The target was the OTU domain of the putative ubiquitin thioesterase otu1 from Schizosaccharomyces pombe.

Target sequence: IALRVMPDDNSCLFRALSKPLGFSPYELREIVANQVLSNPDIYSTAILGKPSIEYASWIRKETSWGGYIELSILSSHFGVEICSVDVKTGRVDSYNPQPATGQRTYIVYSGIHYDLAALA

Starting nanobody, numbered sequentially: EVQLVESGGGVVQPGRSLRLSCAASGFTLRFYAMHWVRQAPGKGLEWIGNIISPEMISYNPSLKSLVTISRDDSTNTLYLQMNSLRAEDTAIYYCARITTTIFGKTNEYWGKGTLVTVSS

Structure prediction before any mutation:
């Protein structure tokens, strides 16, 4: 696995997923927002920390940082496992483990942002 | 309104190839994991595979050598190419849009199916 260092900005999680999933960061934010809006019974204030309508508006902004909620939504929506590898500790966090398809992709976490892990 | 319409089924001789189509309307196909599933007479559903992106396609291991899934984003159409057909491939073939939330709630849209009969 090779680390690709990317510019540090608020869309780094979405940029790391852009190539493997085939979407721009804008499109990934829209997918998250639409999932939240379409399933307010699941994506409640208790889960999101704010109402689903407010969360959807928030995540659409390019100044908003994506995190574990976005990884969980995207991995579930597509039915793919997303593995986050912490480069400092080697810790691997798995989102949507054991998907029906067995599909998996990796991103790396450097303590402040995410990058795409390239498979050799 | 989400609609999926399969076509291209019919009677075909063993050893021949067939391409099925799934026309999608009411949504943009490429934003979803799209699945092909079949049901042989008197049997349960058998998952054939899915496509998330051109780089992210998965197949049922038992069918992997016989099928190819693709899509045309300009026509919003999903395809299933089947080769070296056998009598046991006789089934109704469905395309499906399946999404899952966190905590496992699924939303499913299915086509009406297209019948493929492999017979001398």
């Amino acid at each position: 696995i090779a680390l690709r260092v990317m510019p540090d900005d608020n869309s780094c999680l979405f940029r790391a997923l852009s190539k493997p999933l085939g979407f721009s960061p804008y499109e990934l934010r829209e997918i998250v927002a639409n999932q939240v809006l379409s399933n307010p019974d699941i994506y409640s204030t208790a889960i999101l920390g704010k109402p689903s309508i407010e969360y959807a508006s928030w995540i659409r902004k390019e100044t908003s940082w994506g995190g574990y909620i976005e990884l969980s939504i995207l991995s579930s929506h597509f039915g793919v496992e997303i593995c986050s590898v912490d480069v400092k500790t080697g810790r691997v966090d798995s989102y949507n483990p054991q998907p029906a398809t067995g599909q998996r992709t990796y991103i790396v976490y450097s303590g402040i942002h995410y990058d795409l892990a390239a498979l050799a | 309104e989400v609609q999926l319409v399969e076509s291209g089924g019919g009677v075909v001789q063993p050893g021949r190839s067939l391409r099925l189509s799934c026309a999608a309307s009411g949504f943009t196909l490429r934003f979803y994991a799209m699945h092909w599933v079949r049901q042989a007479p008197g049997k349960g559903l058998e998952w054939i595979g899915n496509i998330i992106s051109p780089e992210m396609i998965s197949y049922n291991p038992s069918l992997k050598s016989l099928v190819t899934i693709s899509r045309d984003d300009s026509t919003n159409t999903l395809y299933l190419q089947m080769n070296s057909l056998r009598a046991e491939d006789t089934a109704i073939y469905y395309c499906a849009r399946i999404t899952t939330t966190i905590f496992g709630k699924t939303n499913e849209y299915w086509g009406k199916g297209t019948l493929v009969t492999v017979s001398s």

All structures and effects on binding were computed, not measured, and reflect how a predictive model judged each interface.

## Round 1

Given glutamate 55 to arginine in CDR2, with threonine 100 to asparagine and threonine 106 to serine in CDR3, the nanobody was expected to bind less well than the starting design, though with some doubt. Arg55 approached target Lys19, a potentially repulsive pairing. Asn100 merely kept threonine's backbone hydrogen bond to target His77, and position 106 stayed off the target. The mutations were dropped.

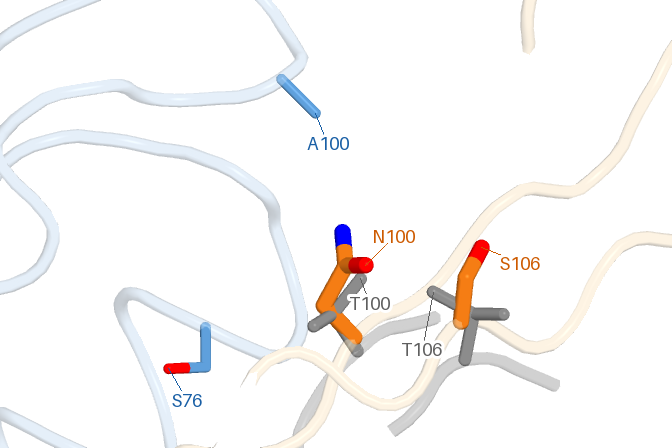
Threonine 100 to asparagine and threonine 106 to serine with target Ser76 and Ala100 (old side chains gray, new orange, target blue). These views use one predicted model apiece and draw its polar contacts as dashes; some don't hold up in repeat predictions, and the text doesn't count them.

## Round 2

The variant with isoleucine 52 to valine and phenylalanine 103 to leucine engaged the target more strongly than the starting design in the model, and became the best design so far. Ile52 had touched only target Phe78, whereas Val52 also reached Val80 and Thr101. Binder His35 and Asn50 gained contacts with target Thr101, suggesting that the smaller side chain let the surfaces settle together. In CDR3, Leu103 met target Ile42 in place of Ile47 and may also have contributed.

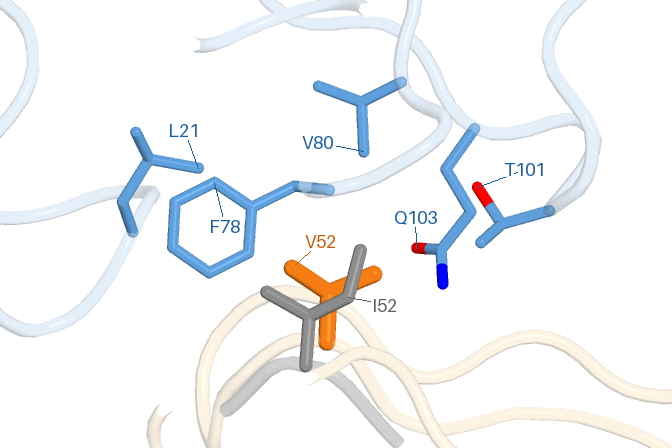
Isoleucine 52 to valine with target Phe78, Val80 and Thr101.

## Round 3

Mutating valine 52 to serine, methionine 56 to glutamine, serine 58 to asparagine and lysine 105 to isoleucine was predicted to cost much affinity. The nanobody could no longer be placed reliably. Val52 and Met56 had covered target Pro20, Phe78 and Val80 between them, and polar replacements plausibly suited this hydrophobic patch poorly.

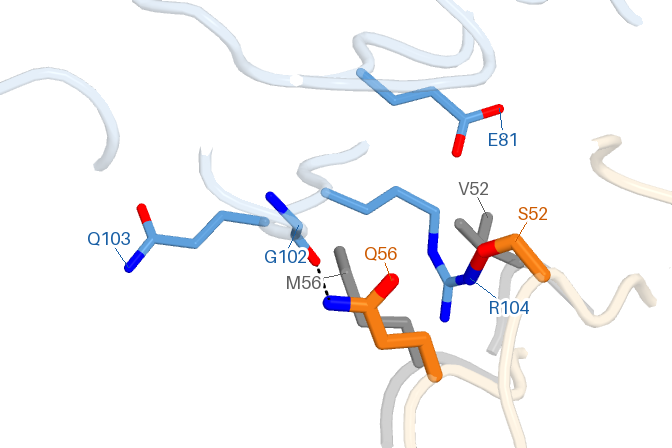
Methionine 56 to glutamine and valine 52 to serine with target Glu81 and Gln103, the old binder overlaid on the new pose.

## Round 4

Given glutamate 55 to arginine, threonine 100 to asparagine and leucine 103 to glycine, the variant was expected to slightly surpass the best design so far, and was kept. Asn100 moved its backbone hydrogen bond from target His77 to Ser76 and added bonds to Asn96 and the Ala100 backbone, partners well suited to an amide. Gly103 gave up target Ile42, and Arg55 lay against target Lys19. The first two mutations had appeared in round 1 without these bonds, so their effect seemed to depend on binder positions 52 or 103.

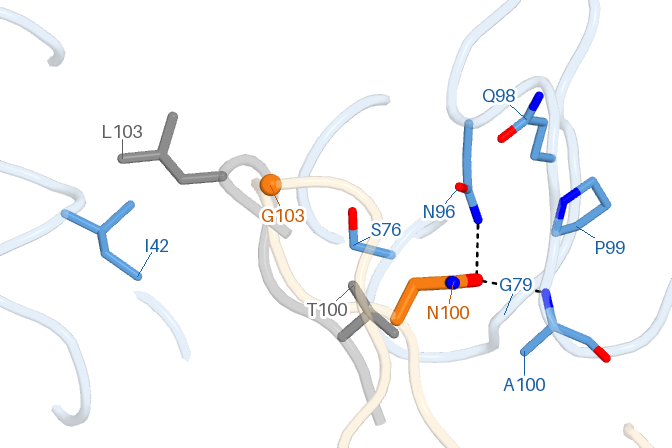
Threonine 100 to asparagine and leucine 103 to glycine with target Ile42, Ser76, Asn96 and Ala100.

## Round 5

With serine 58 to alanine, threonine 106 to serine, asparagine 107 to leucine and glutamate 108 to aspartate, the modelled nanobody bound about as strongly as the best design so far, and was not kept. Ala58 rested against target Gln103 as serine had, suggesting that the hydroxyl was dispensable. The CDR3 positions had little or no target contact before or after.

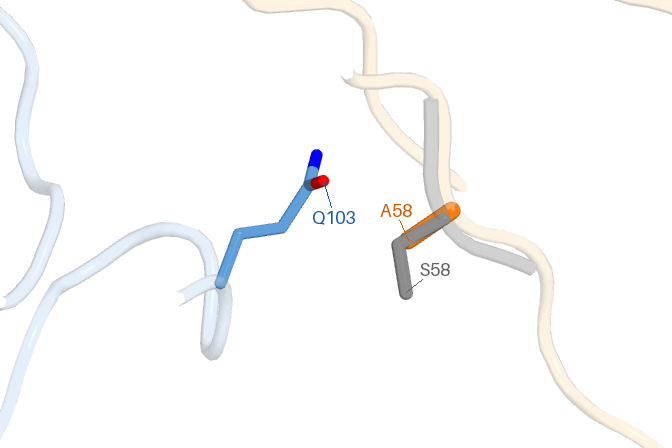
Serine 58 to alanine with target Gln103.

## Round 6

Phenylalanine 31 to glutamine, isoleucine 57 to glutamine and threonine 106 to isoleucine brought a large predicted loss of affinity, with no dependable binding arrangement. In CDR1, Phe31 had lain against target Phe23 and Ile31, while the other two residues only grazed the target. Losing that aromatic packing was the likeliest cause.

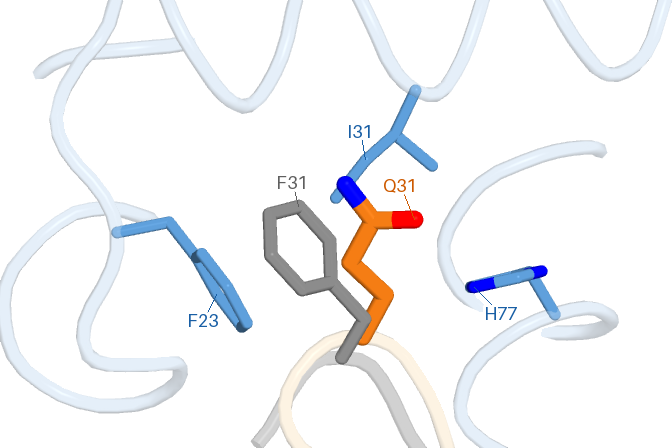
Phenylalanine 31 to glutamine with target Phe23, Ile31 and His77.

## Round 7

Given valine 52 to isoleucine, arginine 55 to glutamate, serine 58 to asparagine and asparagine 100 to threonine, binding was expected to fall short of the best design so far. Earlier gains came undone: Ile52 lost target Val80 and Thr101, binder His35 and Asn50 lost contacts with that same threonine, and Thr100 made only a backbone bond to target His77.

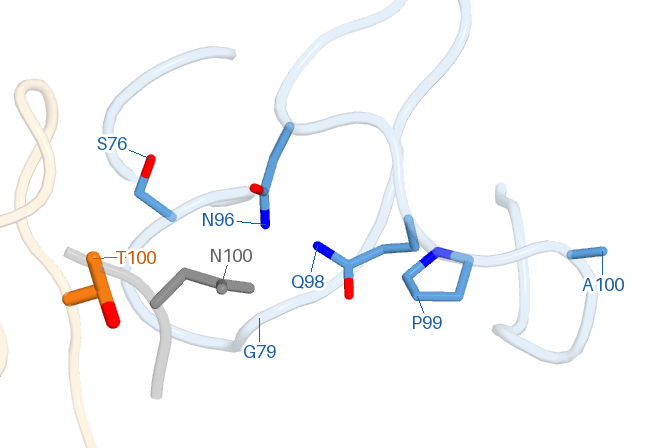
Asparagine 100 to threonine with target Ser76, Asn96 and Ala100.

## Round 8

The variant with arginine 55 to glutamate, serine 58 to asparagine, asparagine 100 to glutamine and lysine 105 to arginine engaged the target less strongly in the prediction. The longer Gln100 still bonded to target Asn96 but lost the bond to the Ala100 backbone. Arg105 formed a salt bridge with target Asp41 and a hydrogen bond to Asn39, where lysine had made no lasting contact, but these evidently did not compensate.

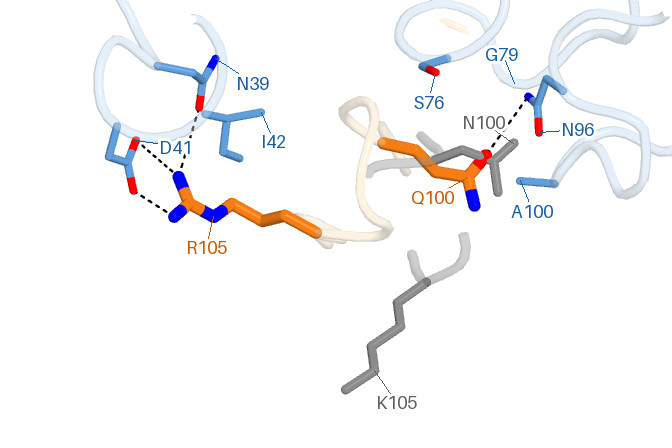
Asparagine 100 to glutamine and lysine 105 to arginine with target Asn39, Asp41, Ser76 and Asn96.

## Round 9

With arginine 30 to isoleucine and asparagine 100 to serine, the nanobody was predicted to keep about the same affinity, and was not adopted. Ile30 retained target Phe23 but lost the salt bridge to Glu27. Ser100 lost the bonds to target Asn96 and Ala100, while its backbone bonded to both Ser76 and His77. New contacts, including binder Thr101 against target Asn39 and Ile42, may have offset these losses.

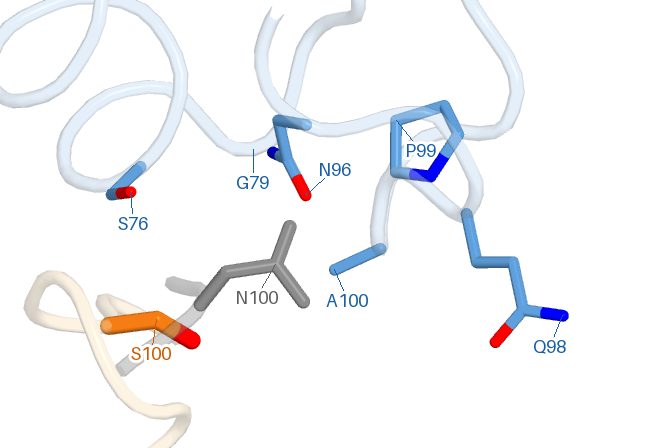
Asparagine 100 to serine with target Ser76, Asn96 and Ala100.

## Round 10

Given alanine 33 to leucine, arginine 55 to glutamate, serine 58 to asparagine and asparagine 100 to glutamine, the variant was expected to trail the best design so far. The bulkier Leu33 pressed against target Phe78 and Thr101, which alanine had only brushed, and the nanobody shifted. Gln100 held only the target His77 backbone, and binder His35 and Asn50 lost contacts with target Thr101, perhaps because of that shift.

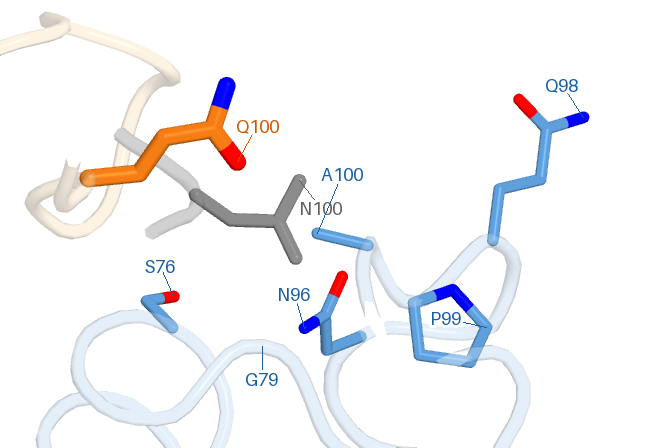
Asparagine 100 to glutamine with target Ser76, Asn96 and Ala100.

## Round 11

The variant with tyrosine 32 to glutamine, serine 58 to histidine, threonine 99 to glutamine and asparagine 100 to tyrosine bound far more weakly in the model. Tyr32 and Thr99 had both leaned on target His77; Gln32 scarcely reached it, and Gln99 turned to target Gln35. Tyr100 lacked asparagine's bonds to target Asn96 and Ala100. Loosening both sites probably outweighed the new hydrogen bonds to target Gln35 and Gln103.

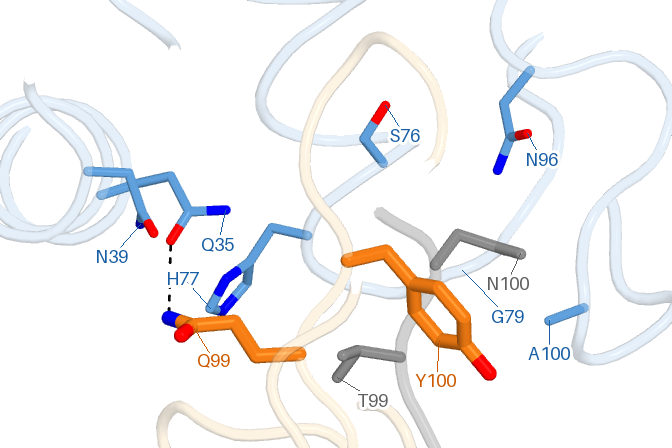
Asparagine 100 to tyrosine and threonine 99 to glutamine with target Gln35, Ser76 and His77.

## Round 12

Phenylalanine 31 to valine, tyrosine 32 to threonine, methionine 56 to glutamate and threonine 99 to serine were predicted to cut affinity sharply, and left the binding mode uncertain. Smaller side chains presumably could not cover target Phe23, Ile31 and His77, while Glu56 put a charge where methionine had met the nonpolar target residues Pro20 and Val80.

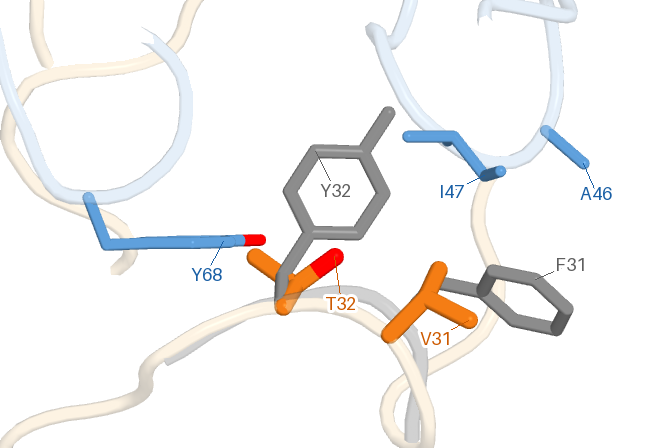
Phenylalanine 31 to valine and tyrosine 32 to threonine with target Ala46, Ile47 and Tyr68, the old binder overlaid on the new pose.

## Round 13

Given arginine 55 to glutamate and glycine 103 to phenylalanine, binding was expected to fall below that of the best design so far. Both mutations looked favorable locally: Glu55 replaced a like-charge pairing with a salt bridge to target Lys19, and Phe103 reached target Ile47. However, binder Asn100 lost its bonds to target Ser76 and Asn96, suggesting that CDR3 had been drawn out of a better arrangement.

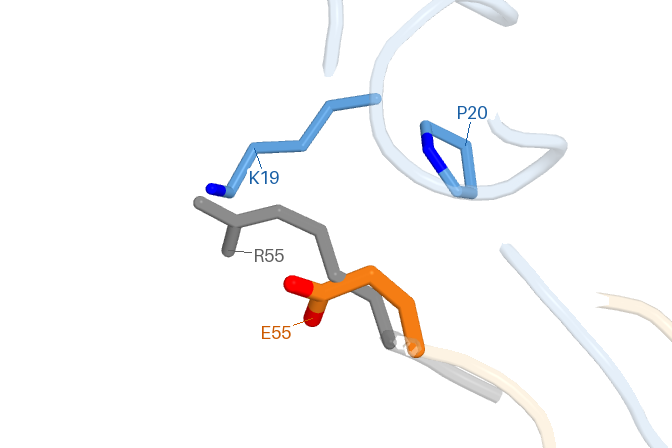
Arginine 55 to glutamate with target Lys19 and Pro20.

## Round 14

With arginine 55 to glutamate, glycine 103 to phenylalanine and glutamate 108 to serine, the modelled nanobody engaged the target far less strongly. Phe103 again met target Ile47, but Glu55 touched target Lys19 without a salt bridge, and binder Met56 lost target Val80. Only Ser108 distinguished this variant from the previous one. Neither residue at 108 held the target, so the extra penalty was presumably indirect.

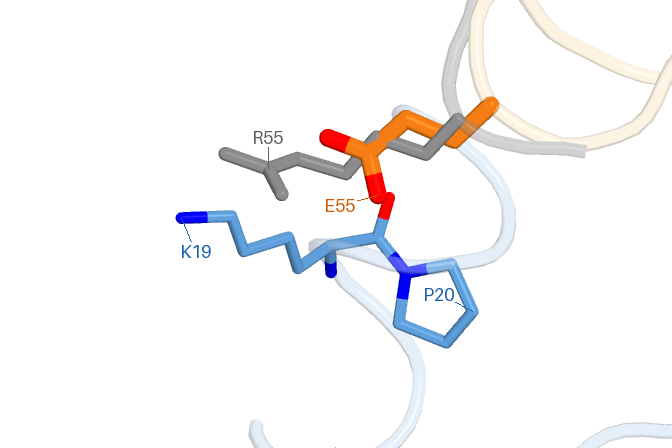
Arginine 55 to glutamate with target Lys19 and Pro20.

## Round 15

Asparagine 50 to glutamine, arginine 55 to glutamine and threonine 106 to phenylalanine caused a large drop in computed affinity. In CDR2, Asn50 had hydrogen-bonded to target Gln103 and the Thr101 backbone. The longer Gln50 bonded to the target Gly79 backbone instead, the nanobody moved, and binder Met56 lost its backbone bond to target Gln103. Amide reach may therefore have mattered, although it was not tested alone.

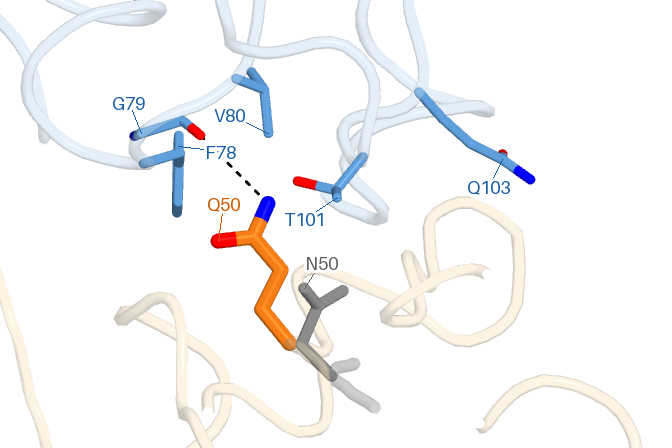
Asparagine 50 to glutamine with target Gly79, Thr101 and Gln103.

## Round 16

Given arginine 55 to serine, asparagine 100 to lysine and threonine 101 to asparagine, the variant was expected to bind less well than the best design so far. Lys100 made only a backbone bond to target Ser76, forfeiting Asn96 and Ala100. New bonds from Ser55 to the target backbone at Lys19 and Pro20, and packing of Asn101 against target Ile42, apparently did not make up the difference.

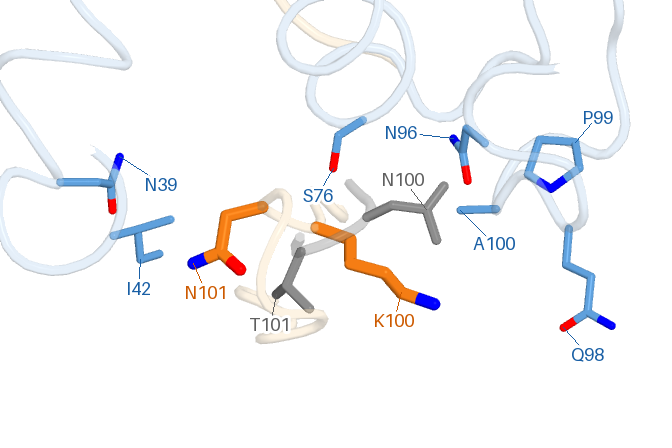
Asparagine 100 to lysine and threonine 101 to asparagine with target Ile42, Ser76 and Asn96.

## Round 17

The variant with alanine 33 to proline and valine 52 to isoleucine held the target less strongly in the prediction. Pro33 gained packing against target His77 and Phe78, but Ile52 kept only Phe78, and binder His35 and Asn50 again lost contacts with target Thr101. The echo of round 7 suggested little room for isoleucine's extra carbon.

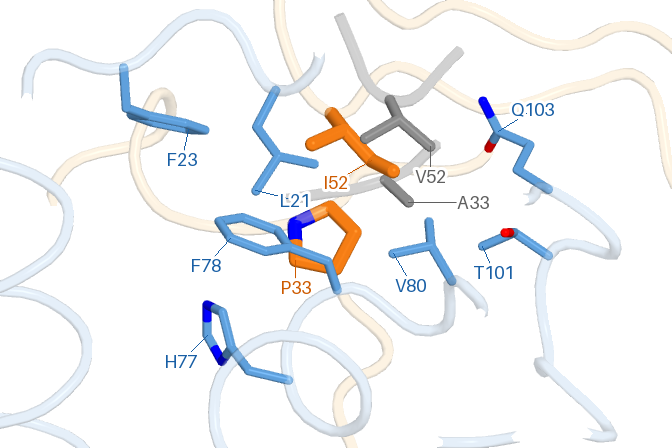
Valine 52 to isoleucine and alanine 33 to proline with target His77, Phe78, Val80 and Thr101.

## Round 18

With serine 58 to alanine, isoleucine 102 to glycine, glycine 104 to threonine and threonine 106 to serine, the nanobody was predicted to gain affinity, and became the best design so far. The contacts did not explain why: Ala58 kept target Gln103, Gly102 largely gave up target Ile42 and Tyr43, and Thr104 and Ser106 stayed clear. The mutations at 58 and 106 had been part of the neutral round 5, which tentatively pointed to positions 102 and 104.

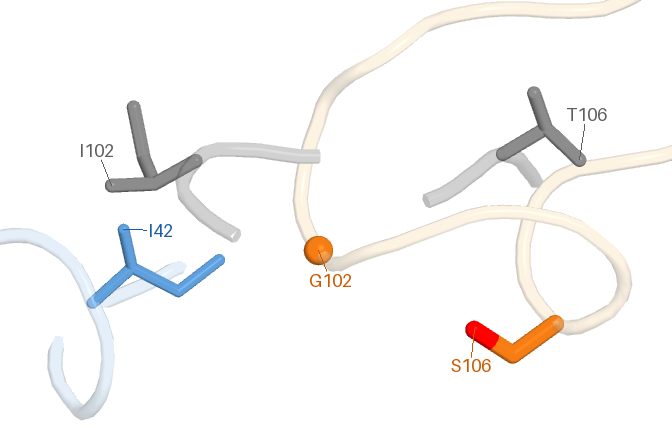
Isoleucine 102 to glycine and threonine 106 to serine with target Ile42, the old binder overlaid on the new pose.

## Round 19

Given valine 52 to isoleucine, arginine 55 to serine, alanine 58 to asparagine and asparagine 100 to lysine, binding was expected to fall far short of the best design so far. Lys100 only skimmed target Ser76 and His77, losing asparagine's hydrogen bonds. Ile52 and binder His35 left target Thr101, and binder Asn50 lost its bonds to that residue and Gln103. Disturbing both polar anchors together may explain the size of the loss.

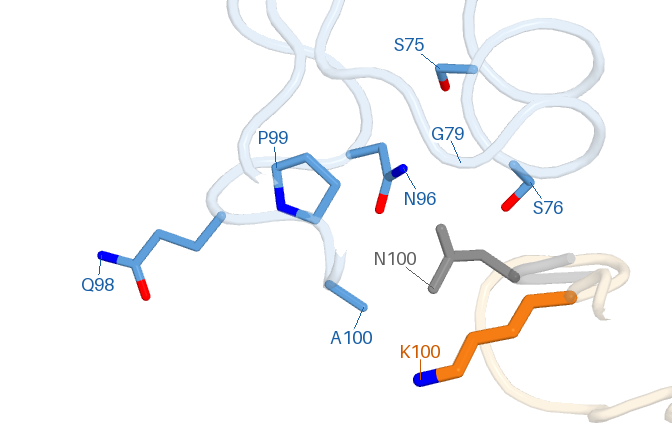
Asparagine 100 to lysine with target Ser76, Asn96 and Ala100.

## The final design and what the predictions favored

The best design came from round 18 and carried the mutations accumulated in rounds 2, 4 and 18. It was predicted to bind far better than the starting nanobody, with a confidently modelled interface.

Final sequence: EVQLVESGGGVVQPGRSLRLSCAASGFTLRFYAMHWVRQAPGKGLEWIGNIVSPRMIAYNPSLKSLVTISRDDSTNTLYLQMNSLRAEDTAIYYCARITNTGGTKSNEYWGKGTLVTVSS

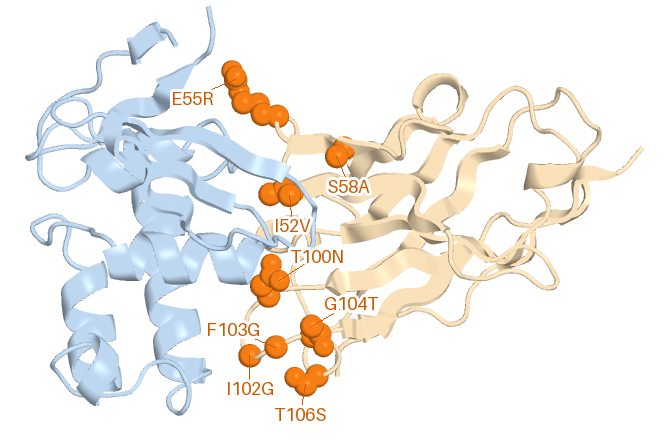
The final complex, with the target pale blue, the binder pale orange and side chains that differ from the start as orange spheres.

Because mutations came in groups, preferences at single positions remain inferences. In CDR1, the predictions favored aromatic Phe31 and Tyr32 against target Phe23 and His77, a small alanine at 33, and His35 against target Thr101. In CDR2, they favored compact Val52 and hydrophobic Met56 over target Pro20, Phe78 and Val80, the short amide of Asn50 bonded to target Thr101 and Gln103, and alanine or serine at 58. Arg55 persisted despite neighboring target Lys19, and no variant that replaced it did better.

In CDR3, the predictions favored Asn100 bonded to target Ser76, Asn96 and Ala100, although serine was tolerated. Glycines served at 102 and 103, so hydrophobic contact with target Ile42, Tyr43 and Ile47 appeared dispensable. The predictions disfavored variants with polar replacements at binder positions 31, 52 or 56, longer side chains at 50, 52 or 100, or serine at 108, as well as those that gained peripheral contacts while loosening the hold on target Ser76, Asn96 and Thr101.